The starting design is a 69-residue minibinder with three helices, set against a sodium ABC transporter ATP-binding protein from a Planctomycetota bacterium.

Target sequence: MLILSDVAKRFYDPGRGPVAAVDGIDLTLDAGVVALVGANGAGKSTLLRLIATLMKPDHGRITVAGIDAVAEPAAVRRTLGYLSTTTRLWPRLTVAEVLQLAGGFHGLTGDLLAERTAAVAETFGLAPILGQRVSGLSTGQAQRLGLARTLIADPDLIILDEPTTGLDVVAARAFIDSVRTIIRPGRLVLFATHIVAEVSALADRLVVLAHGQVVADGAPAAVAGDLDLAEAIHRLLSEPA

Starting binder: MSERELKNNTFLYLFKMDQVEGQGLDEMSEEERKEALESHAEDARPFLEAIQAAGFTLEEASEKFKDEF

In silico complex, binder last:
Amino acid sequence: MLILSDVAKRFYDPGRGPVAAVDGIDLTLDAGVVALVGANGAGKSTLLRLIATLMKPDHGRITVAGIDAVAEPAAVRRTLGYLSTTTRLWPRLTVAEVLQLAGGFHGLTGDLLAERTAAVAETFGLAPILGQRVSGLSTGQAQRLGLARTLIADPDLIILDEPTTGLDVVAARAFIDSVRTIIRPGRLVLFATHIVAEVSALADRLVVLAHGQVVADGAPAAVAGDLDLAEAIHRLLSEPA
Amino acid sequence: MSERELKNNTFLYLFKMDQVEGQGLDEMSEEERKEALESHAEDARPFLEAIQAAGFTLEEASEKFKDEF
């Protein structure tokens, strides 16, 4: 499904010189719900951007559904959905227009586009507000629209980069419930978070990053052992490189 | 090409480029950033070609619809 072999990415920091944002990661992810956890600067967003083909690794190999992401990045992009805190919704478009634009980009036209638009609108509770403009939406409605847009092409790999950032407690819980509706056999949902409650609520597998490396990988209960999950993660992130 | 079709192709192109530009490209060197933008622009090439076939540059089409998004 997703295979990373010795994947590395370095950046230049004017104050520190080269920084190994991702430092030789080996990782094999199958279908399911995977939480990616780490401190800021641990490499979470860099790793997700590499998988999404927004940048190339310095070395190593990334395979998405059998496709080499370095050799065929456009083919990988057609198989995934990506939602981040920087994903923009255009304020003057209606909900329907946002969904139709995203579907059209993925080559959906005519009756198929209409059918897919209606389906995601129904799934995410957007059908009553299809005619409303993005600028008039609540934060929670806008986040559900962002998720619906991500799902319009029905991808088997879904990447969510800190998707509850900026939501209040009620909206974050509703968003978590929306994520549950997209879980299905053969689908990989990979979400980055710093919120341990989201890991407990959603994840089948927990991958912990520190200093650009995987420091734990397993079911949340196995990673926790006898500890509270939050304490176990804190210990892992506090270990020296 | 109708004005609606021109608008749709303009929006599809700008939508793609807006999604890429918002994704942390500032951490890359200028060469990496340019390569990333060119790779993603390839995904949107049919929409740009449609705009041009209608007799517009991207800049002209973008200006024509700037207040609608």

Nothing here is measured: structures and outcomes alike are computed predictions.

The binder's first helix lays F11, L12, L14 and F15 across a nonpolar target patch that includes W90, L93, L101 and F105. The following loop passes target R49 and M55, the second helix meets target R77, and the third reaches target R92.

## Round 1: F15W and Q23F

In the first helix, binder F15 touches target W90, L101, A102 and R149, while Q23 touches L54 and hydrogen-bonds to Y82 and S84. Following F15W and Q23F, how does binding compare with the start?

It is predicted to be worse. Binder W15 reaches target F105 but loses W90 and L101, and binder D18 loses its hydrogen bond to W90. Binder F23 trades its earlier hydrogen bonds for a backbone bond to target R49. Either larger side chain may fit poorly.

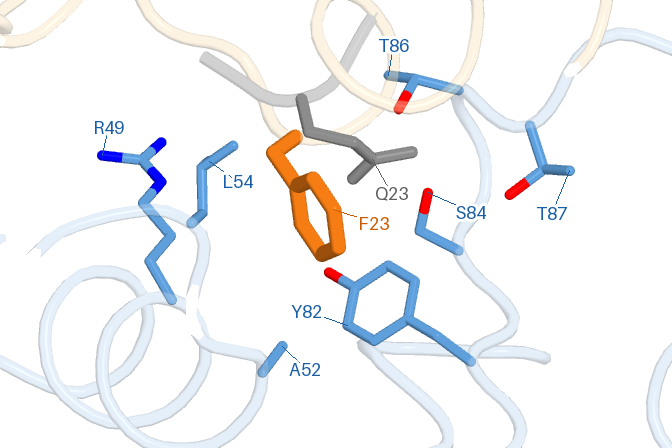
Q23F, old side chain gray and new orange, with target residues including L54, Y82 and S84 in blue. Each close-up shows one of several predicted models, with close polar atoms joined by dashes; only those that persist from model to model count as bonds in the text.

## Round 2: Q23N and H40Y

Q23N shortens the side chain reaching target Y82 and S84. H40Y replaces a second-helix histidine that touches target R77 and hydrogen-bonds to the T53 backbone. Would this variant bind less well than the start?

Yes, far less well, by prediction. Binder N23 bonds to target S84 and T86 but leaves Y82, while Y40 rests against L54 and R77 without the T53 bond. Either loss could matter.

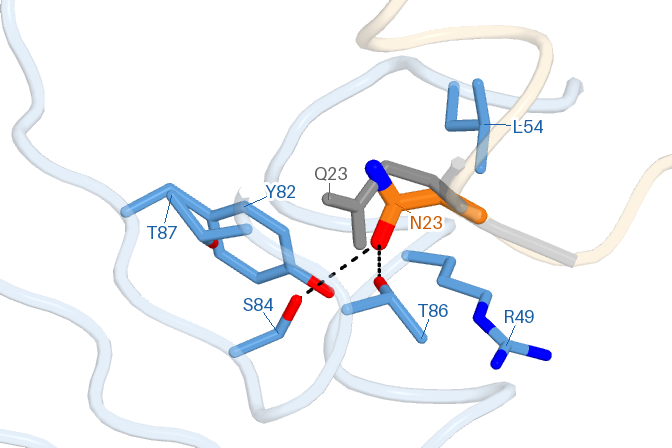
Q23N near target Y82, S84 and T86.

## Round 3: D67W

In the third helix, binder D67 makes a salt bridge and a backbone hydrogen bond with target R92. Is D67W a gain, a loss or neutral for binding?

The prediction is neutral, so the starting design stays. Tryptophan keeps the backbone bond and lies against R92, perhaps offsetting the lost charge pair.

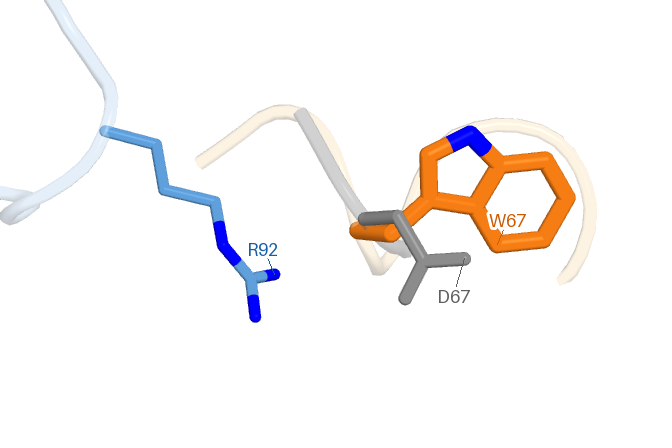
D67W beside target R92.

## Round 4: D18V

Binder D18, in the first helix, forms a salt bridge with target R88 and a hydrogen bond with W90. Is D18V predicted to bind more strongly?

No, it appears far weaker, and the binder cannot be placed reliably. Valine can make neither polar interaction, which suggests that the aspartate anchors this helix.

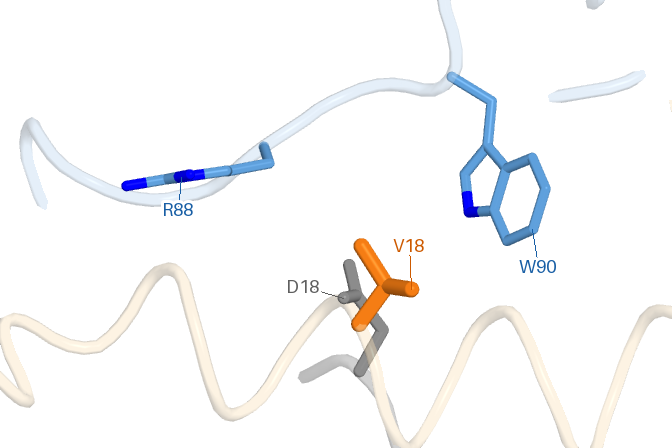
D18V with target R88 and W90.

## Round 5: K16Y and M28L

Binder K16, in the first helix, touches target F105 near the like charge of R77. In the loop, binder M28 touches target M55. How would K16Y and M28L change engagement?

They are predicted to strengthen it, and both carry forward. The new side chains keep F105 and M55 as partners, and binder L25 and H40 gain contact with target L54. Relief of charge repulsion is plausible, though neither change is tested alone.

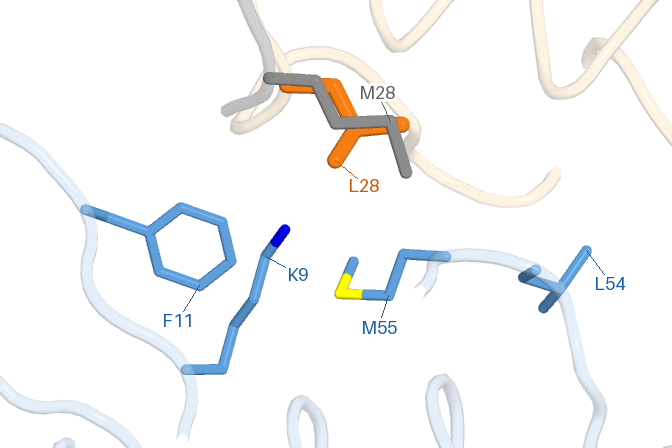
M28L near target L54 and M55.

## Round 6: S39A and A44S

In the second helix, binder S39 hydrogen-bonds to target R77, and A44 rests on target F105. After S39A and A44S, how does binding compare with the best design so far?

It is computed to be far worse. Each new residue only grazes its partner. Removing a bonding hydroxyl may hurt, as may adding one beside a nonpolar ring.

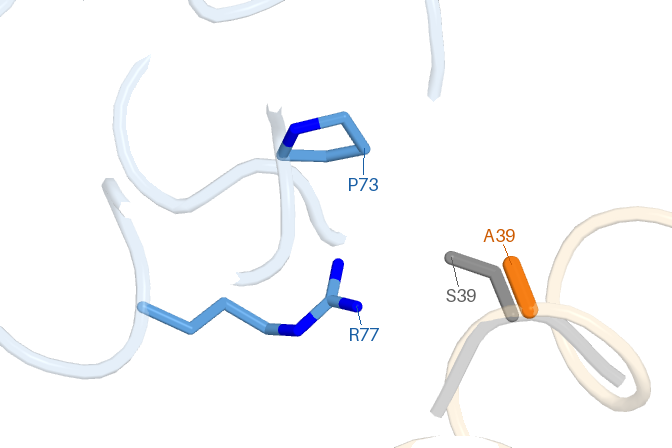
S39A with target P73 and R77.

## Round 7: L28G and D43P

Binder L28 touches target M55, and D43, in the second helix, pairs with target R77. Would L28G with D43P bind less well than the best design so far?

Yes, predicted binding is much weaker, with no dependable placement. Glycine removes a nonpolar side chain, while proline removes a charge and can distort a helix. Either could be responsible.

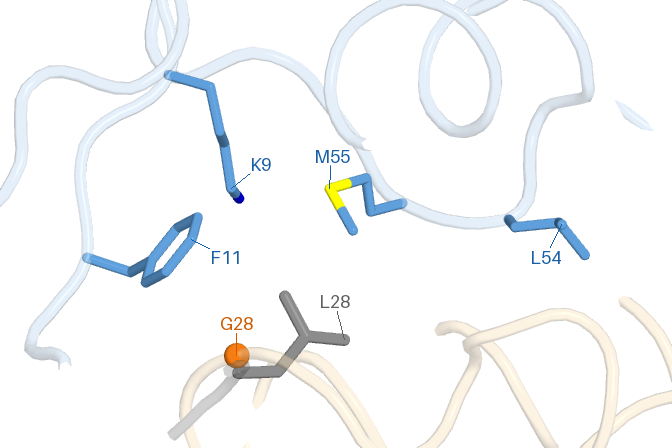
L28G near target L54 and M55.

## Round 8: F11G

Binder F11 now lies against target W90 and L101. Does F11G count as a gain, a loss or neutral?

It is a predicted loss. Glycine hardly reaches either residue, so lost packing, or a less stable first helix, is the likely cost.

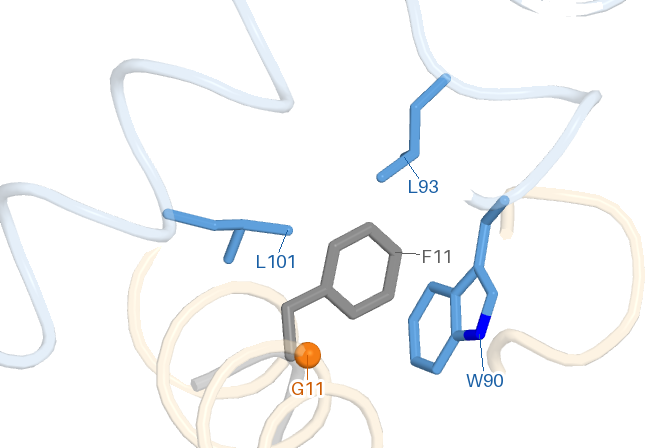
Binder F11G with target W90, L93 and L101.

## Round 9: Q23M

Binder Q23 now touches target L54 and Y82 and hydrogen-bonds to S84. Is Q23M predicted to bind more strongly?

Yes, it appears stronger, and the change is kept. Methionine gives up the S84 bond, retains L54 and Y82, and adds a backbone bond to target R49. Binder A36 also meets L54. A flexible nonpolar chain seems to suit this site, although the phenylalanine and asparagine variants, each carrying a second change, offer no clean comparison.

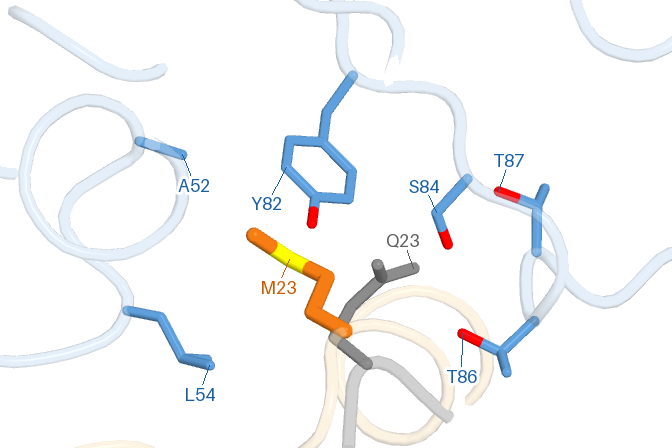
Q23M among target L54, Y82 and S84.

## Round 10: L28R and H40R

Binder L28 now contacts target L54 and M55, and binder H40 contacts L54 and R77. What would L28R and H40R do to engagement?

They are expected to weaken it greatly, and no trustworthy arrangement emerges. Burying a charge near M55, or placing a positive one near R77, is probably unfavorable.

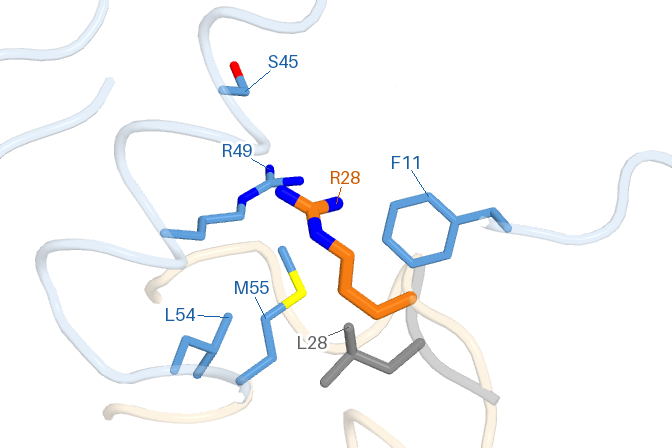
L28R laid onto the earlier design's pose, near target R49, L54 and M55.

## Round 11: F11L and L12I

Binder F11 touches target W90, L93 and L101, and its neighbor L12 touches L101, G104 and F105. Following F11L and L12I, how does binding compare with the best design so far?

It is predicted to be better, and both changes carry forward. Binder L11 keeps only target L101, while I12 keeps the same partners. The contacts do not explain the gain, but position 11 apparently can do without a ring.

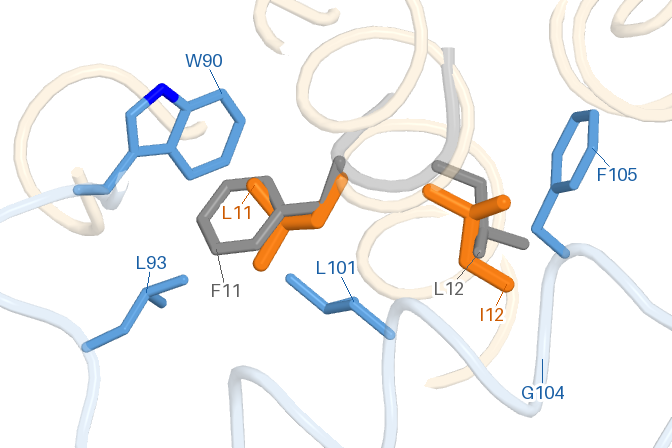
Binder F11L and L12I with target W90, L93, L101, G104 and F105.

## Round 12: F69P

The binder's terminal residue, F69, leans on target W90. Would F69P bind less well than the best design so far?

Yes, modelled binding falls sharply. Proline makes no lasting target contact and the binder shifts, suggesting that the terminal ring helps hold it in position.

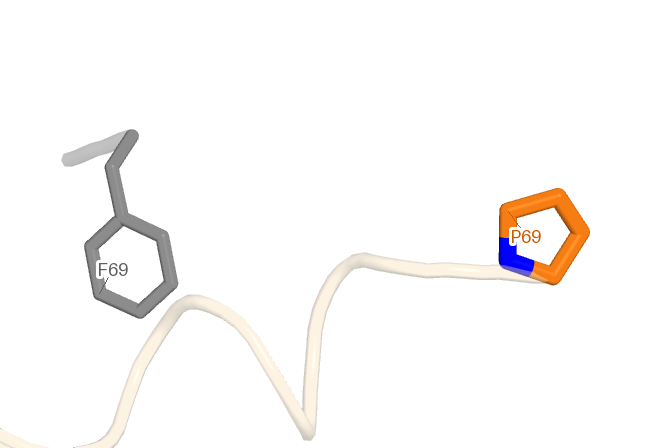
F69P, with the old binder laid onto the new pose.

## Round 13: Y16W and G24D

Binder Y16 touches target F105, while G24, in the loop, only brushes target R49, L54 and T86. Are Y16W and G24D together a gain, a loss or neutral?

They are a large predicted loss. Binder W16 keeps F105 and D24 gains a salt bridge to R49, but binder M23 loses its backbone bond to that arginine. The loop may need glycine's flexibility, or tryptophan may be too bulky.

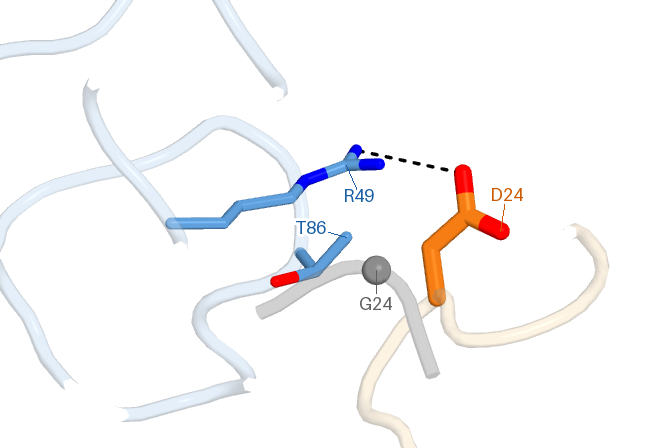
G24D with target R49 and T86.

## Round 14: Y16P and H40E

Binder Y16 sits against target F105, and binder H40 against L54 and R77. Is Y16P with H40E predicted to bind more strongly?

No, it appears much weaker. Binder P16 still touches F105 and E40 forms a salt bridge with R77, but binder Q19 loses target R149, and F15 loses target L93. Proline may disturb the first helix, though glutamate could share the blame.

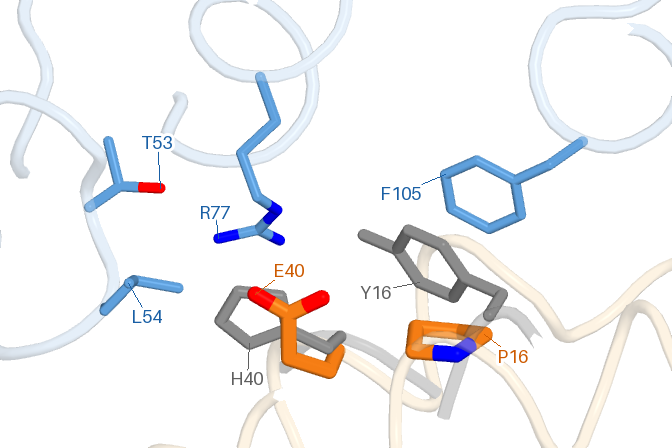
Y16P and H40E with target T53, L54, R77 and F105.

## Round 15: K66A

Binder K66, in the third helix, makes only glancing contact with target R92. How would K66A alter engagement?

Predicted engagement stays about the same, and the change is not kept. Alanine also just skims R92, so this side chain probably contributes little.

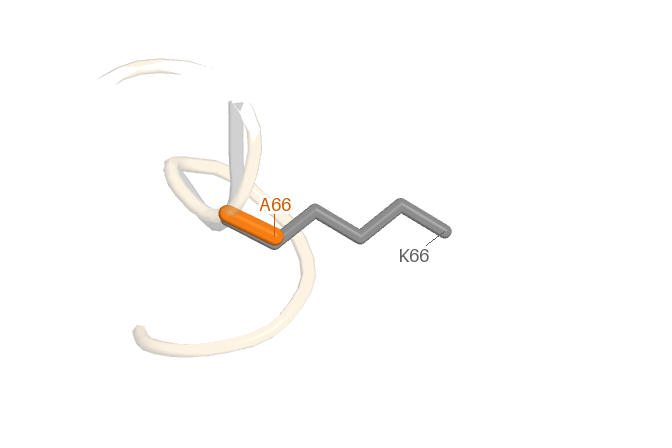
K66A, with no target residue close enough to draw.

## What the target favors

The best design overall carries F11L, L12I, K16Y, Q23M and M28L. It is predicted to bind far better than the start, with a confidently modelled interface.

Final binder: MSERELKNNTLIYLFYMDQVEGMGLDELSEEERKEALESHAEDARPFLEAIQAAGFTLEEASEKFKDEF

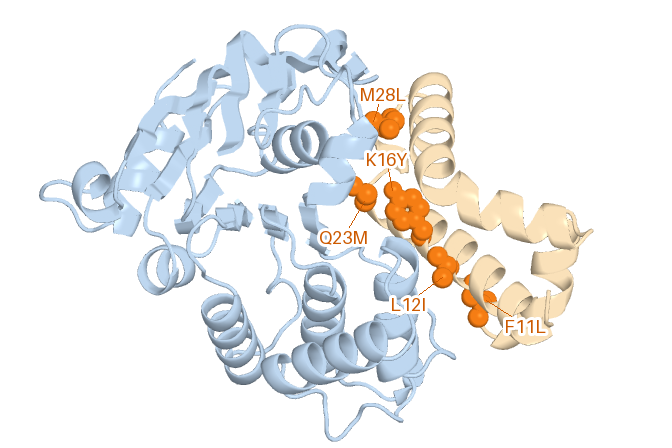
The final complex, target pale blue and binder pale orange, with side chains that differ from the start as orange spheres.

The predictions favor a nonpolar binder face over target W90, L101 and F105, with aliphatic side chains at 11, 12 and 14 and rings at 15, 16, 47 and 69. Around target L54, M55 and Y82, they favor methionine at binder position 23 and accommodate leucine at 28. Polar contacts complete the interface: binder D18 with target R88 and W90, and binder S39 and D43 with target R77. Single changes give the clearest support at binder positions 11, 18, 23 and 69, while 66 and 67 tolerate the replacements tried.

The predictions disfavor glycine at binder position 11, valine at 18 and proline at 69. Less certainly, because the changes come in pairs, they discourage prolines within helices, tryptophan at 15, glycine or arginine at 28, and replacing G24, S39 or H40. A new salt bridge is no guarantee of better predicted binding.